Designing a minibinder for a ribonuclease P protein

The site on this target, the protein component of ribonuclease P from Magnetovibrio sp., mixes arginines and lysines with exposed hydrophobic side chains. A binder must pair with flexible positive charges while covering the greasy surface between them, without burying unpartnered charges of its own.

Target sequence: MPTVQSNSVTITRLKRRSDFVSITRRGQKWATPGLVLQSHRRKGAETTSRDGIRVGFTVTKKVGNAVIRNRARRRLKAVAGDIIATHGQDLTDYVLIGRAGTLKRPYALLVSDLKTAMQRLNAYRA

Starting binder, 88 residues: QFELSEEDYQKAYDYMLDVVRKSPDLTEDDYEDVVGFIESRSEYFAKELAKDGSEEEYLEYFNQIYNILMGVWAKALDKYDEEQEENQ

Modelled complex:
Amino acid sequence: MPTVQSNSVTITRLKRRSDFVSITRRGQKWATPGLVLQSHRRKGAETTSRDGIRVGFTVTKKVGNAVIRNRARRRLKAVAGDIIATHGQDLTDYVLIGRAGTLKRPYALLVSDLKTAMQRLNAYRA
Amino acid sequence: QFELSEEDYQKAYDYMLDVVRKSPDLTEDDYEDVVGFIESRSEYFAKELAKDGSEEEYLEYFNQIYNILMGVWAKALDKYDEEQEENQ
């Protein structure tokens, strides 16, 4: 019998320019062959929102034209949706940055890349 | 232990500062341009340092350089904010 979880951690999109700038200044970064991960755990005074986890996506122009960048963004969203829902830390901002390899790297390896990056940044919930 | 030369640091800083000065709203495209620059320079330096080394050695250099250049980006953003406070 399938069970729908109603108490899952809230995940929202990190969209504002100021939030992306803040994670650049305060967060940690880890590059993998398929993506770069930035993360920042919000603490004390930074906890101004009831949003649990926030996830943002950036794809550099080197990846390709707008169509190609949107495809890369979709791949990153898929990887993040599964992994961060299960293994994301509460009150943490994540930004996934697409690279040239994001489209060509096998999906399973992108998943491994994200898990590895989260572990290296101490942002992986077991 | 890679360190940017003073010349390479200044070039990156000047470019990044110029981006935010010309586009204070920092559109998504502008942000992506800076990150693309960081990736390209990181690839360049990592290839030079790793040469015929392993993929793991290359990735270690890439990570070091990428973090340094992200730091330069943070400094350029700080400088711009200081300029805005002085010009209020």
């Amino acid at each position: 019998m399938p069970t729908v979880q109603s108490n899952s951690v809230t995940i929202t999109r990190l969209k504002r320019r100021s939030d992306f700038v803040s994670i650049t200044r305060r967060g940690q970064k880890w590059a993998t062959p398929g993506l770069v991960l930035q993360s920042h755990r919000r603490k004390g005074a930074e906890t101004t929102s009831r949003d649990g986890i926030r996830v943002g996506f950036t794809v550099t122009k080197k990846v390709g034209n707008a169509v190609i960048r949107n495809r890369a963004r979709r791949r990153l969203k898929a990887v993040a949706g599964d992994i961060i829902a299960t293994h994301g830390q509460d009150l943490t901002d994540y930004v996934l940055i697409g690279r040239a390899g994001t489209l060509k790297r096998p999906y399973a390896l992108l998943v491994s890349d994200l898990k590895t990056a989260m572990q290296r940044l101490n942002a992986y919930r077991a | 232990q890679f360190e940017l030369s003073e010349e390479d640091y200044q070039k990156a800083y000047d470019y990044m500062l110029d981006v935010v000065r010309k586009s204070p709203d920092l559109t998504e495209d502008d942000y992506e341009d800076v990150v693309g620059f960081i990736e390209s320079r990181s690839e360049y330096f990592a290839k030079e340092l790793a040469k015929d080394g392993s993929e793991e050695e290359y990735l270690e250099y890439f990570n070091q350089i990428y973090n340094i250049l992200m730091g330069v980006w943070a400094k350029a953003l700080d400088k711009y904010d200081e300029e805005q406070e002085e010009n209020q």

The structures here are models, so every effect on binding is a prediction, not a measurement. Swaps always refer to the binder. Each step is compared with the current lead, initially the starting design, and is carried forward only if it comes out ahead.

1. N63Q/Y66F/D81E comes out behind in the prediction. Originally, N63 hydrogen-bonds to the backbone of target A31, Y66 rests on target V36, and D81 forms a salt bridge with target R25. The swaps are conservative, but the variant has no reliable placement, so its contacts cannot explain the loss.

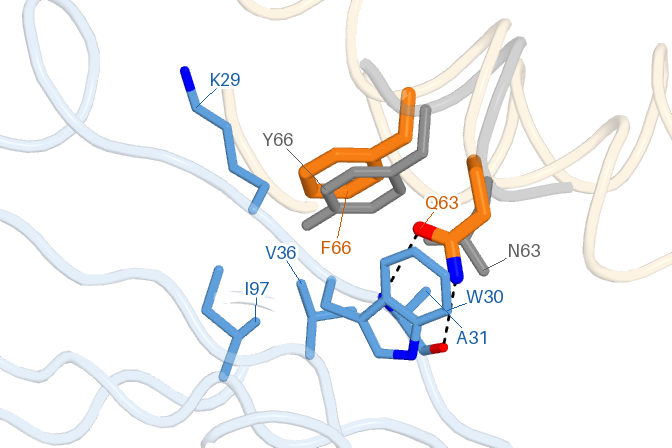
N63Q and Y66F near target K29, W30, A31, V36 and I97, with old side chains gray, new ones orange and target residues blue. Only one of the repeated predictions is pictured each time, with dashes for its possible hydrogen bonds; the text counts only contacts that most of the models share.

2. With E55K/F62M/N63D, the prediction falls far behind. E55 has no lasting contact to lose, but F62 lies against target A31 and R99, and N63 against target W30 and A31. The new binding geometry is uncertain. Losing the ring or putting a charge beside the target's backbone could each be costly.

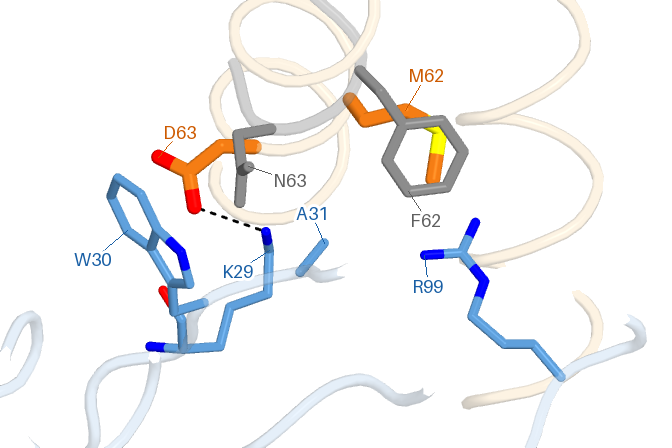
N63D and F62M near target K29, W30, A31 and R99.

3. D29E/F62A/D78N also lands far behind. It lengthens the acid beside target K61, strips away the ring at 62 and neutralizes a partner of target R25. No convincing complex emerges. F62 is replaced here as in step 2, which suggests, without proving, that its ring matters.

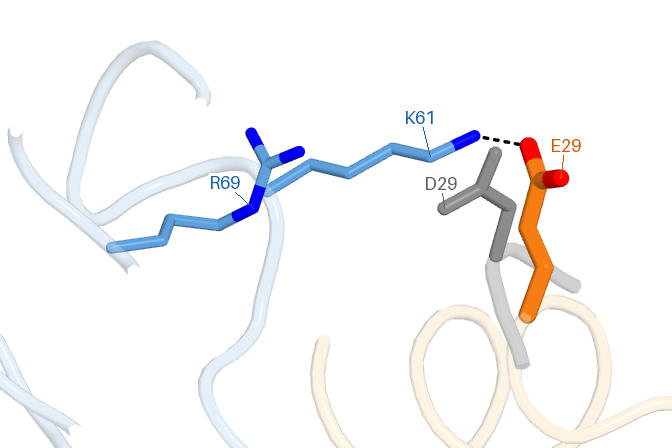
D29E near target K61 and R69.

4. N63Q/Y66F/N67D comes out ahead in the prediction and becomes the current lead. Q63 keeps the bond to the backbone of target A31. F66, lacking the hydroxyl, now touches target K29 and I97 as well as V36. Where N67 only grazed target K29, D67 forms a salt bridge. Elsewhere, binder E28 engages target R13 and F20, and binder P24 replaces D25 in bonding to target R17. Step 1 shares the first two swaps, so the new acid is a plausible source of the gain, although D81E also distinguishes the variants.

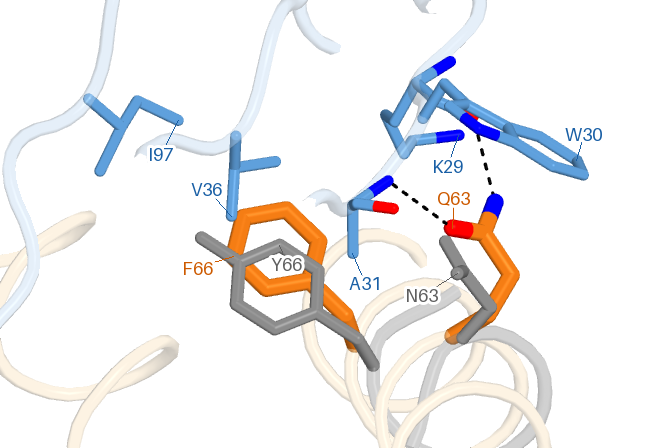
N63Q and Y66F beside target K29, W30, A31, V36 and I97.

5. V20F puts the design far behind. V20, in the binder's first helix, only brushes target R17, and F20 makes no lasting contact. Binder D67 loses its bridge to target K29, and binder W73 its hydrogen bond to target T24. The larger ring may disturb the packing of the binder's own helices.

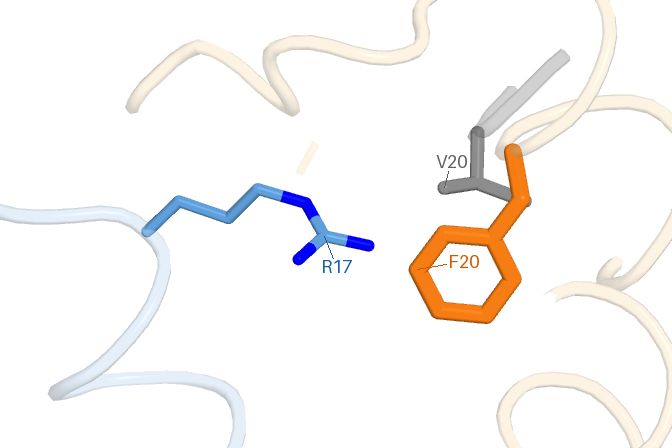
V20F near target R17.

6. E32N/F66W/D81E comes out about level. N32 hydrogen-bonds to target T58 but gives up the bridge to target R73 and the bond to the backbone of target V59. W66 covers the same residues as F66, while E81 pairs with target R25 but no longer R17. The larger ring appears tolerated, though gains and losses could be cancelling.

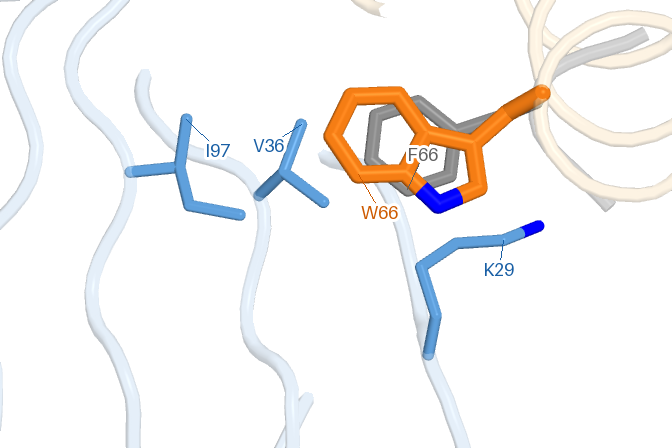
F66W beside target K29, V36 and I97.

7. The prediction places E39D/Q63N/E85A behind. D39 still bridges to target R99 but leans on target K62, N63 still bonds to target A31, and position 85 stays out of contact. Farther away, binder E28 loses target R13 and F20, and binder E32 its bond to target V59. The cost may lie in this wider shift.

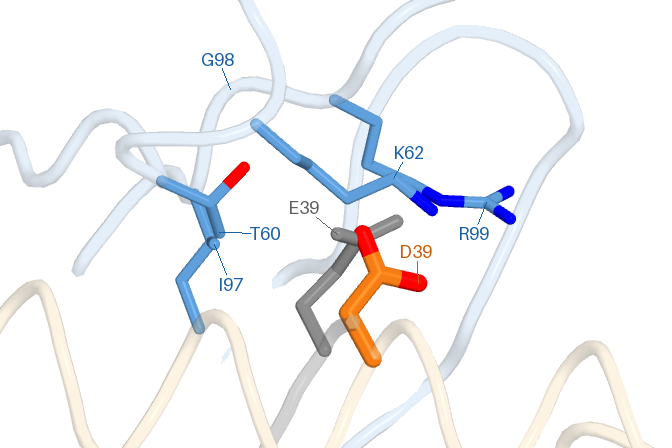
E39D among target T60, K62, I97 and R99.

8. E28D alone drops far behind. E28, on the second helix, reaches target R13 with its carboxylate while lying against target F20. Aspartate keeps the charge but is one carbon shorter, and the variant cannot be placed with confidence. Reach probably matters here, and aspartate is also less favorable in a helix.

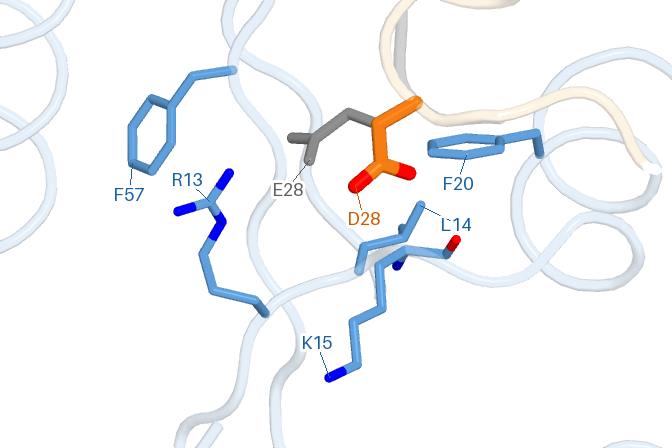
E28D, laid onto the earlier design's pose, near target R13, K15 and F20.

9. P24A comes out behind. The backbone of this loop proline accepts a hydrogen bond from target R17, whereas A24 makes no lasting contact. Alanine has the same carbonyl, so proline's contribution may be to hold the loop in shape.

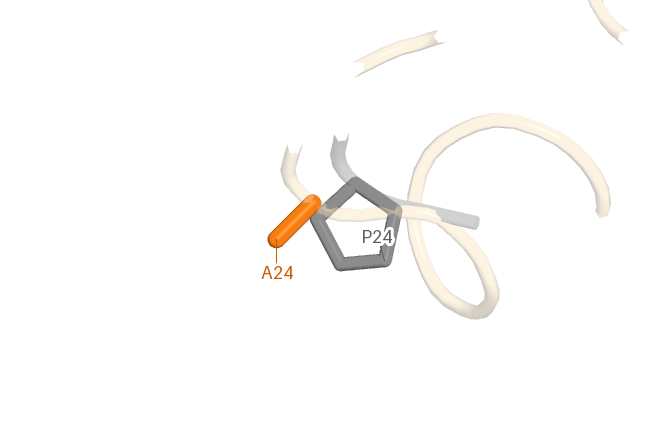
P24A, with no target residue close enough to be drawn.

10. For E28Q/E39D/F66Y, the prediction is about even. Q28 trades target R13 and F20 for a hydrogen bond to target R17. D39 bridges to both target K62 and R99, while Y66 retains only target V36. Since glutamine matches glutamate in length, this fits reach mattering more than charge at 28, although the other swaps could be compensating.

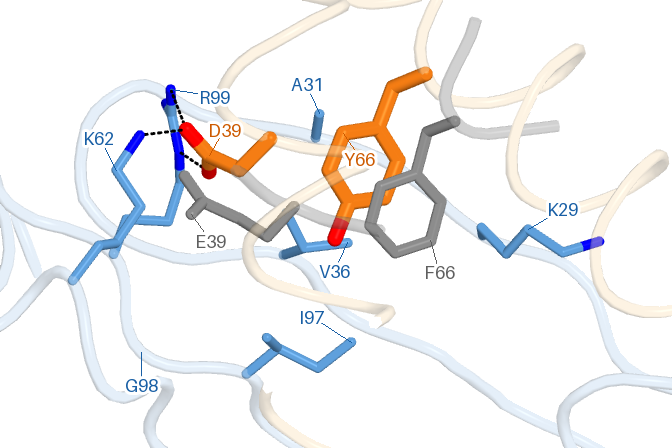
E39D and F66Y near target K29, V36, K62, I97 and R99.

11. L26Q/Y31W/E32T finishes far behind, with no dependable arrangement on the target. In the current lead, L26 lies along target R17, Y31 covers target F20 and T58 and bonds to target Q38, and E32 pairs with target R73. Step 6 tolerates losing that pair, so suspicion falls on the bulkier ring, the lost leucine or threonine's branched shape.

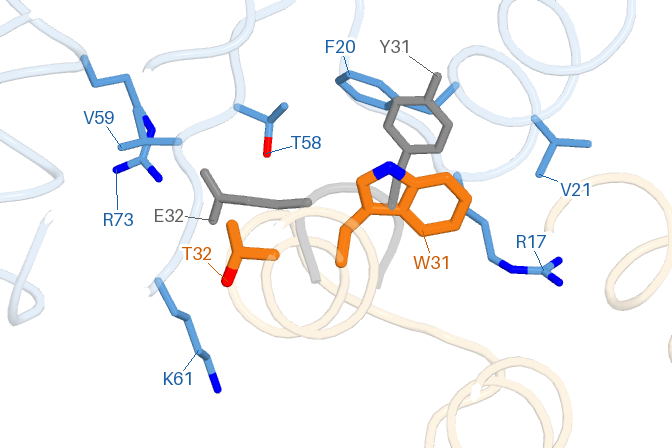
Y31W and E32T near target F20, T58, V59 and R73.

12. T27Y/E28Y/F62V likewise trails by a wide margin in the prediction. T27 only skims target F20, but E28 pairs with target R13, and F62 spans target A31, V36 and R99. The variant's placement is unresolved. The added rings could crowd one end of the interface while valine underfills the other.

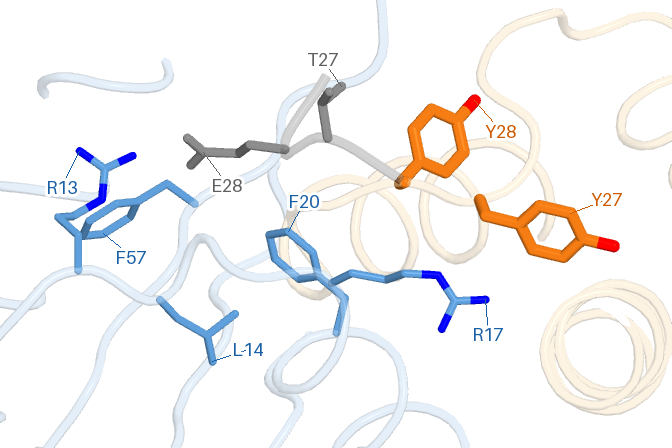
E28Y and T27Y, laid onto the earlier design's pose, near target R13, R17 and F20.

13. W73F moves ahead and becomes the current lead. W73 both touches and hydrogen-bonds to target T24, and F73 keeps only the packing. The backbone of binder G36 gains a bond to target T60, while binder Q63 leaves target W30. The tryptophan's bond is evidently dispensable, and the smaller ring may let the helices seat better.

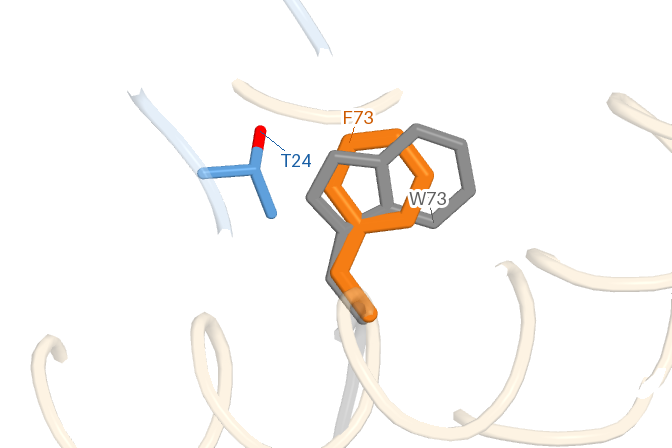
W73F beside target T24.

14. V35I/E43T/L77I leaves the prediction about level. I35 still meets target I97, and I77 still meets target V21 and T24. T43 loses the glutamate's bridge to target K62 and only grazes target R99. These hydrophobic positions seem to accept similar shapes, and the lost bridge is either minor or offset.

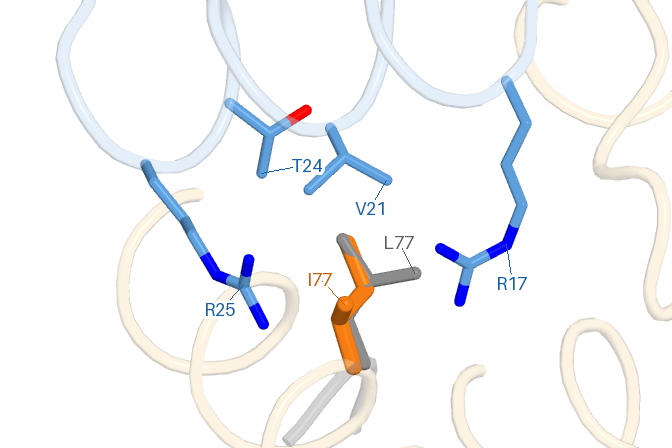
L77I near target R17, V21, T24 and R25.

15. D25S makes no real difference. Both side chains sit in the loop, scarcely in contact with target R17. An acid that is merely near an arginine seems to add little.

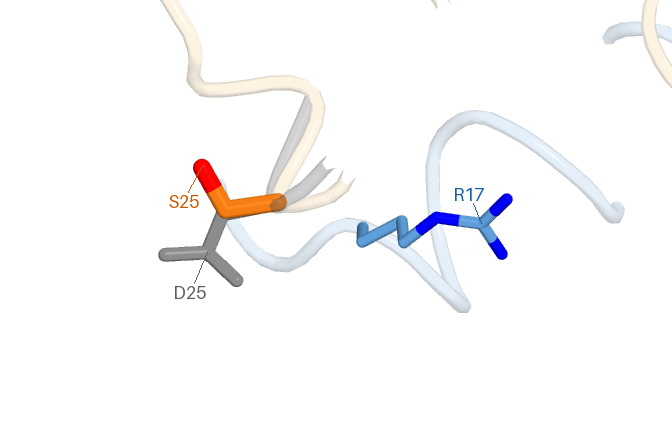
D25S near target R17.

16. T27I/Y31V/E32F comes out far behind. Next to the peripheral T27, it removes the ring covering target F20 and T58 and puts a hydrophobic group in place of the partner of target R73. The modelled complex is too uncertain to show new contacts. As in step 11, losing Y31 is a plausible but unisolated cause.

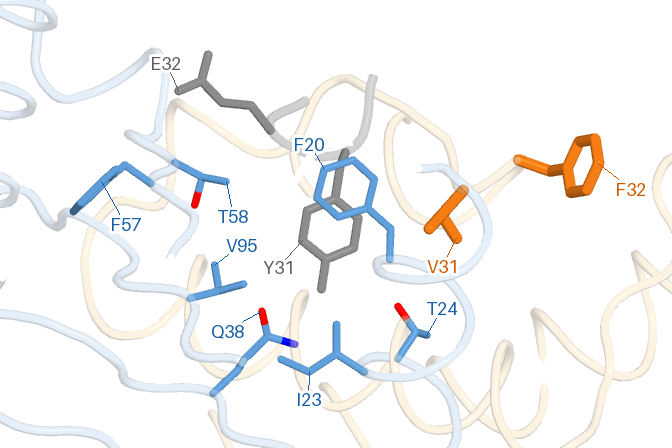
Y31V and E32F, laid onto the earlier design's pose, near target F20, Q38 and T58.

17. With M16L/L77I/Y80F, the design comes out ahead in the prediction and is kept. Position 16 stays off the target, I77 keeps the leucine's contacts with target V21 and T24, and F80, like Y80, only brushes target R17. Binder Q63 regains target W30, while binder G36 loses its bond to target T60. These contacts do not explain the gain, which might come from packing within the binder.

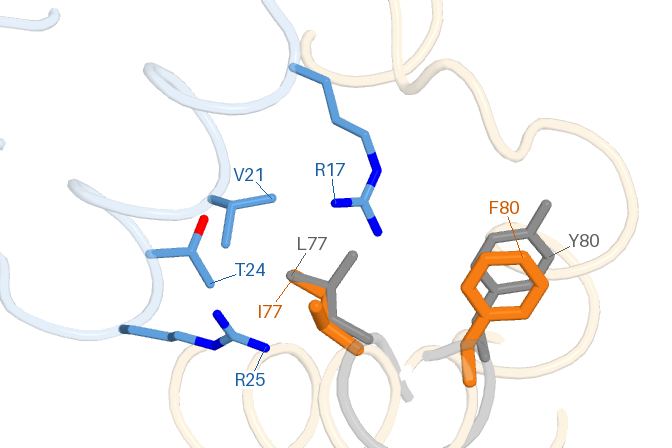
L77I and Y80F near target R17, V21, T24 and R25.

The best design carries M16L/N63Q/Y66F/N67D/W73F/L77I/Y80F. It comes out far ahead of the start in the prediction, with a confidently modelled interface.

Final binder: QFELSEEDYQKAYDYLLDVVRKSPDLTEDDYEDVVGFIESRSEYFAKELAKDGSEEEYLEYFQQIFDILMGVFAKAIDKFDEEQEENQ

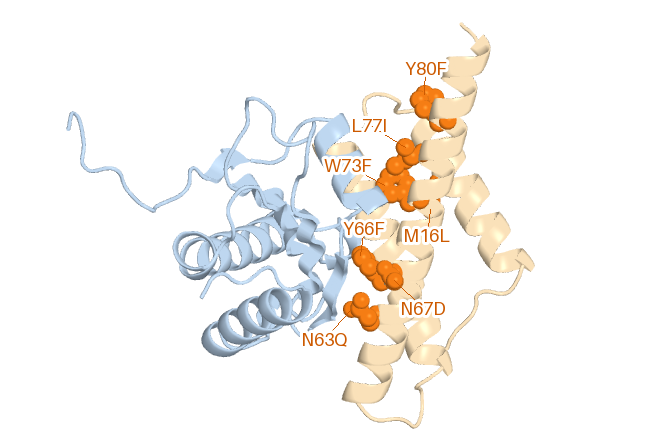
The final complex, with the target pale blue, the binder pale orange and side chains that differ from the start as orange spheres.

The predictions favor a binder whose second and third helices cover the target's hydrophobic surface with well-fitted rings. Binder Y31 lies over target F20 and T58, F62 over target A31 and V36, an aromatic at 66 over target V36, and F73, preferred to tryptophan, against target T24. Aliphatic side chains at binder 35 and 77 cover target I97 and V21, while an amide at 63 bonds to the target's backbone.

Around this core, the models favor acids that reach their partners: binder E28 to target R13, D67 to target K29, E39 to target R99, and D78 and D81 to target R25. The bridges from binder E32 and E43 appear more negotiable. They argue against shortening binder E28, replacing P24 with alanine or putting a ring at 20. Every variant that replaces binder Y31 or F62 also falls far behind in the prediction, though always alongside other swaps.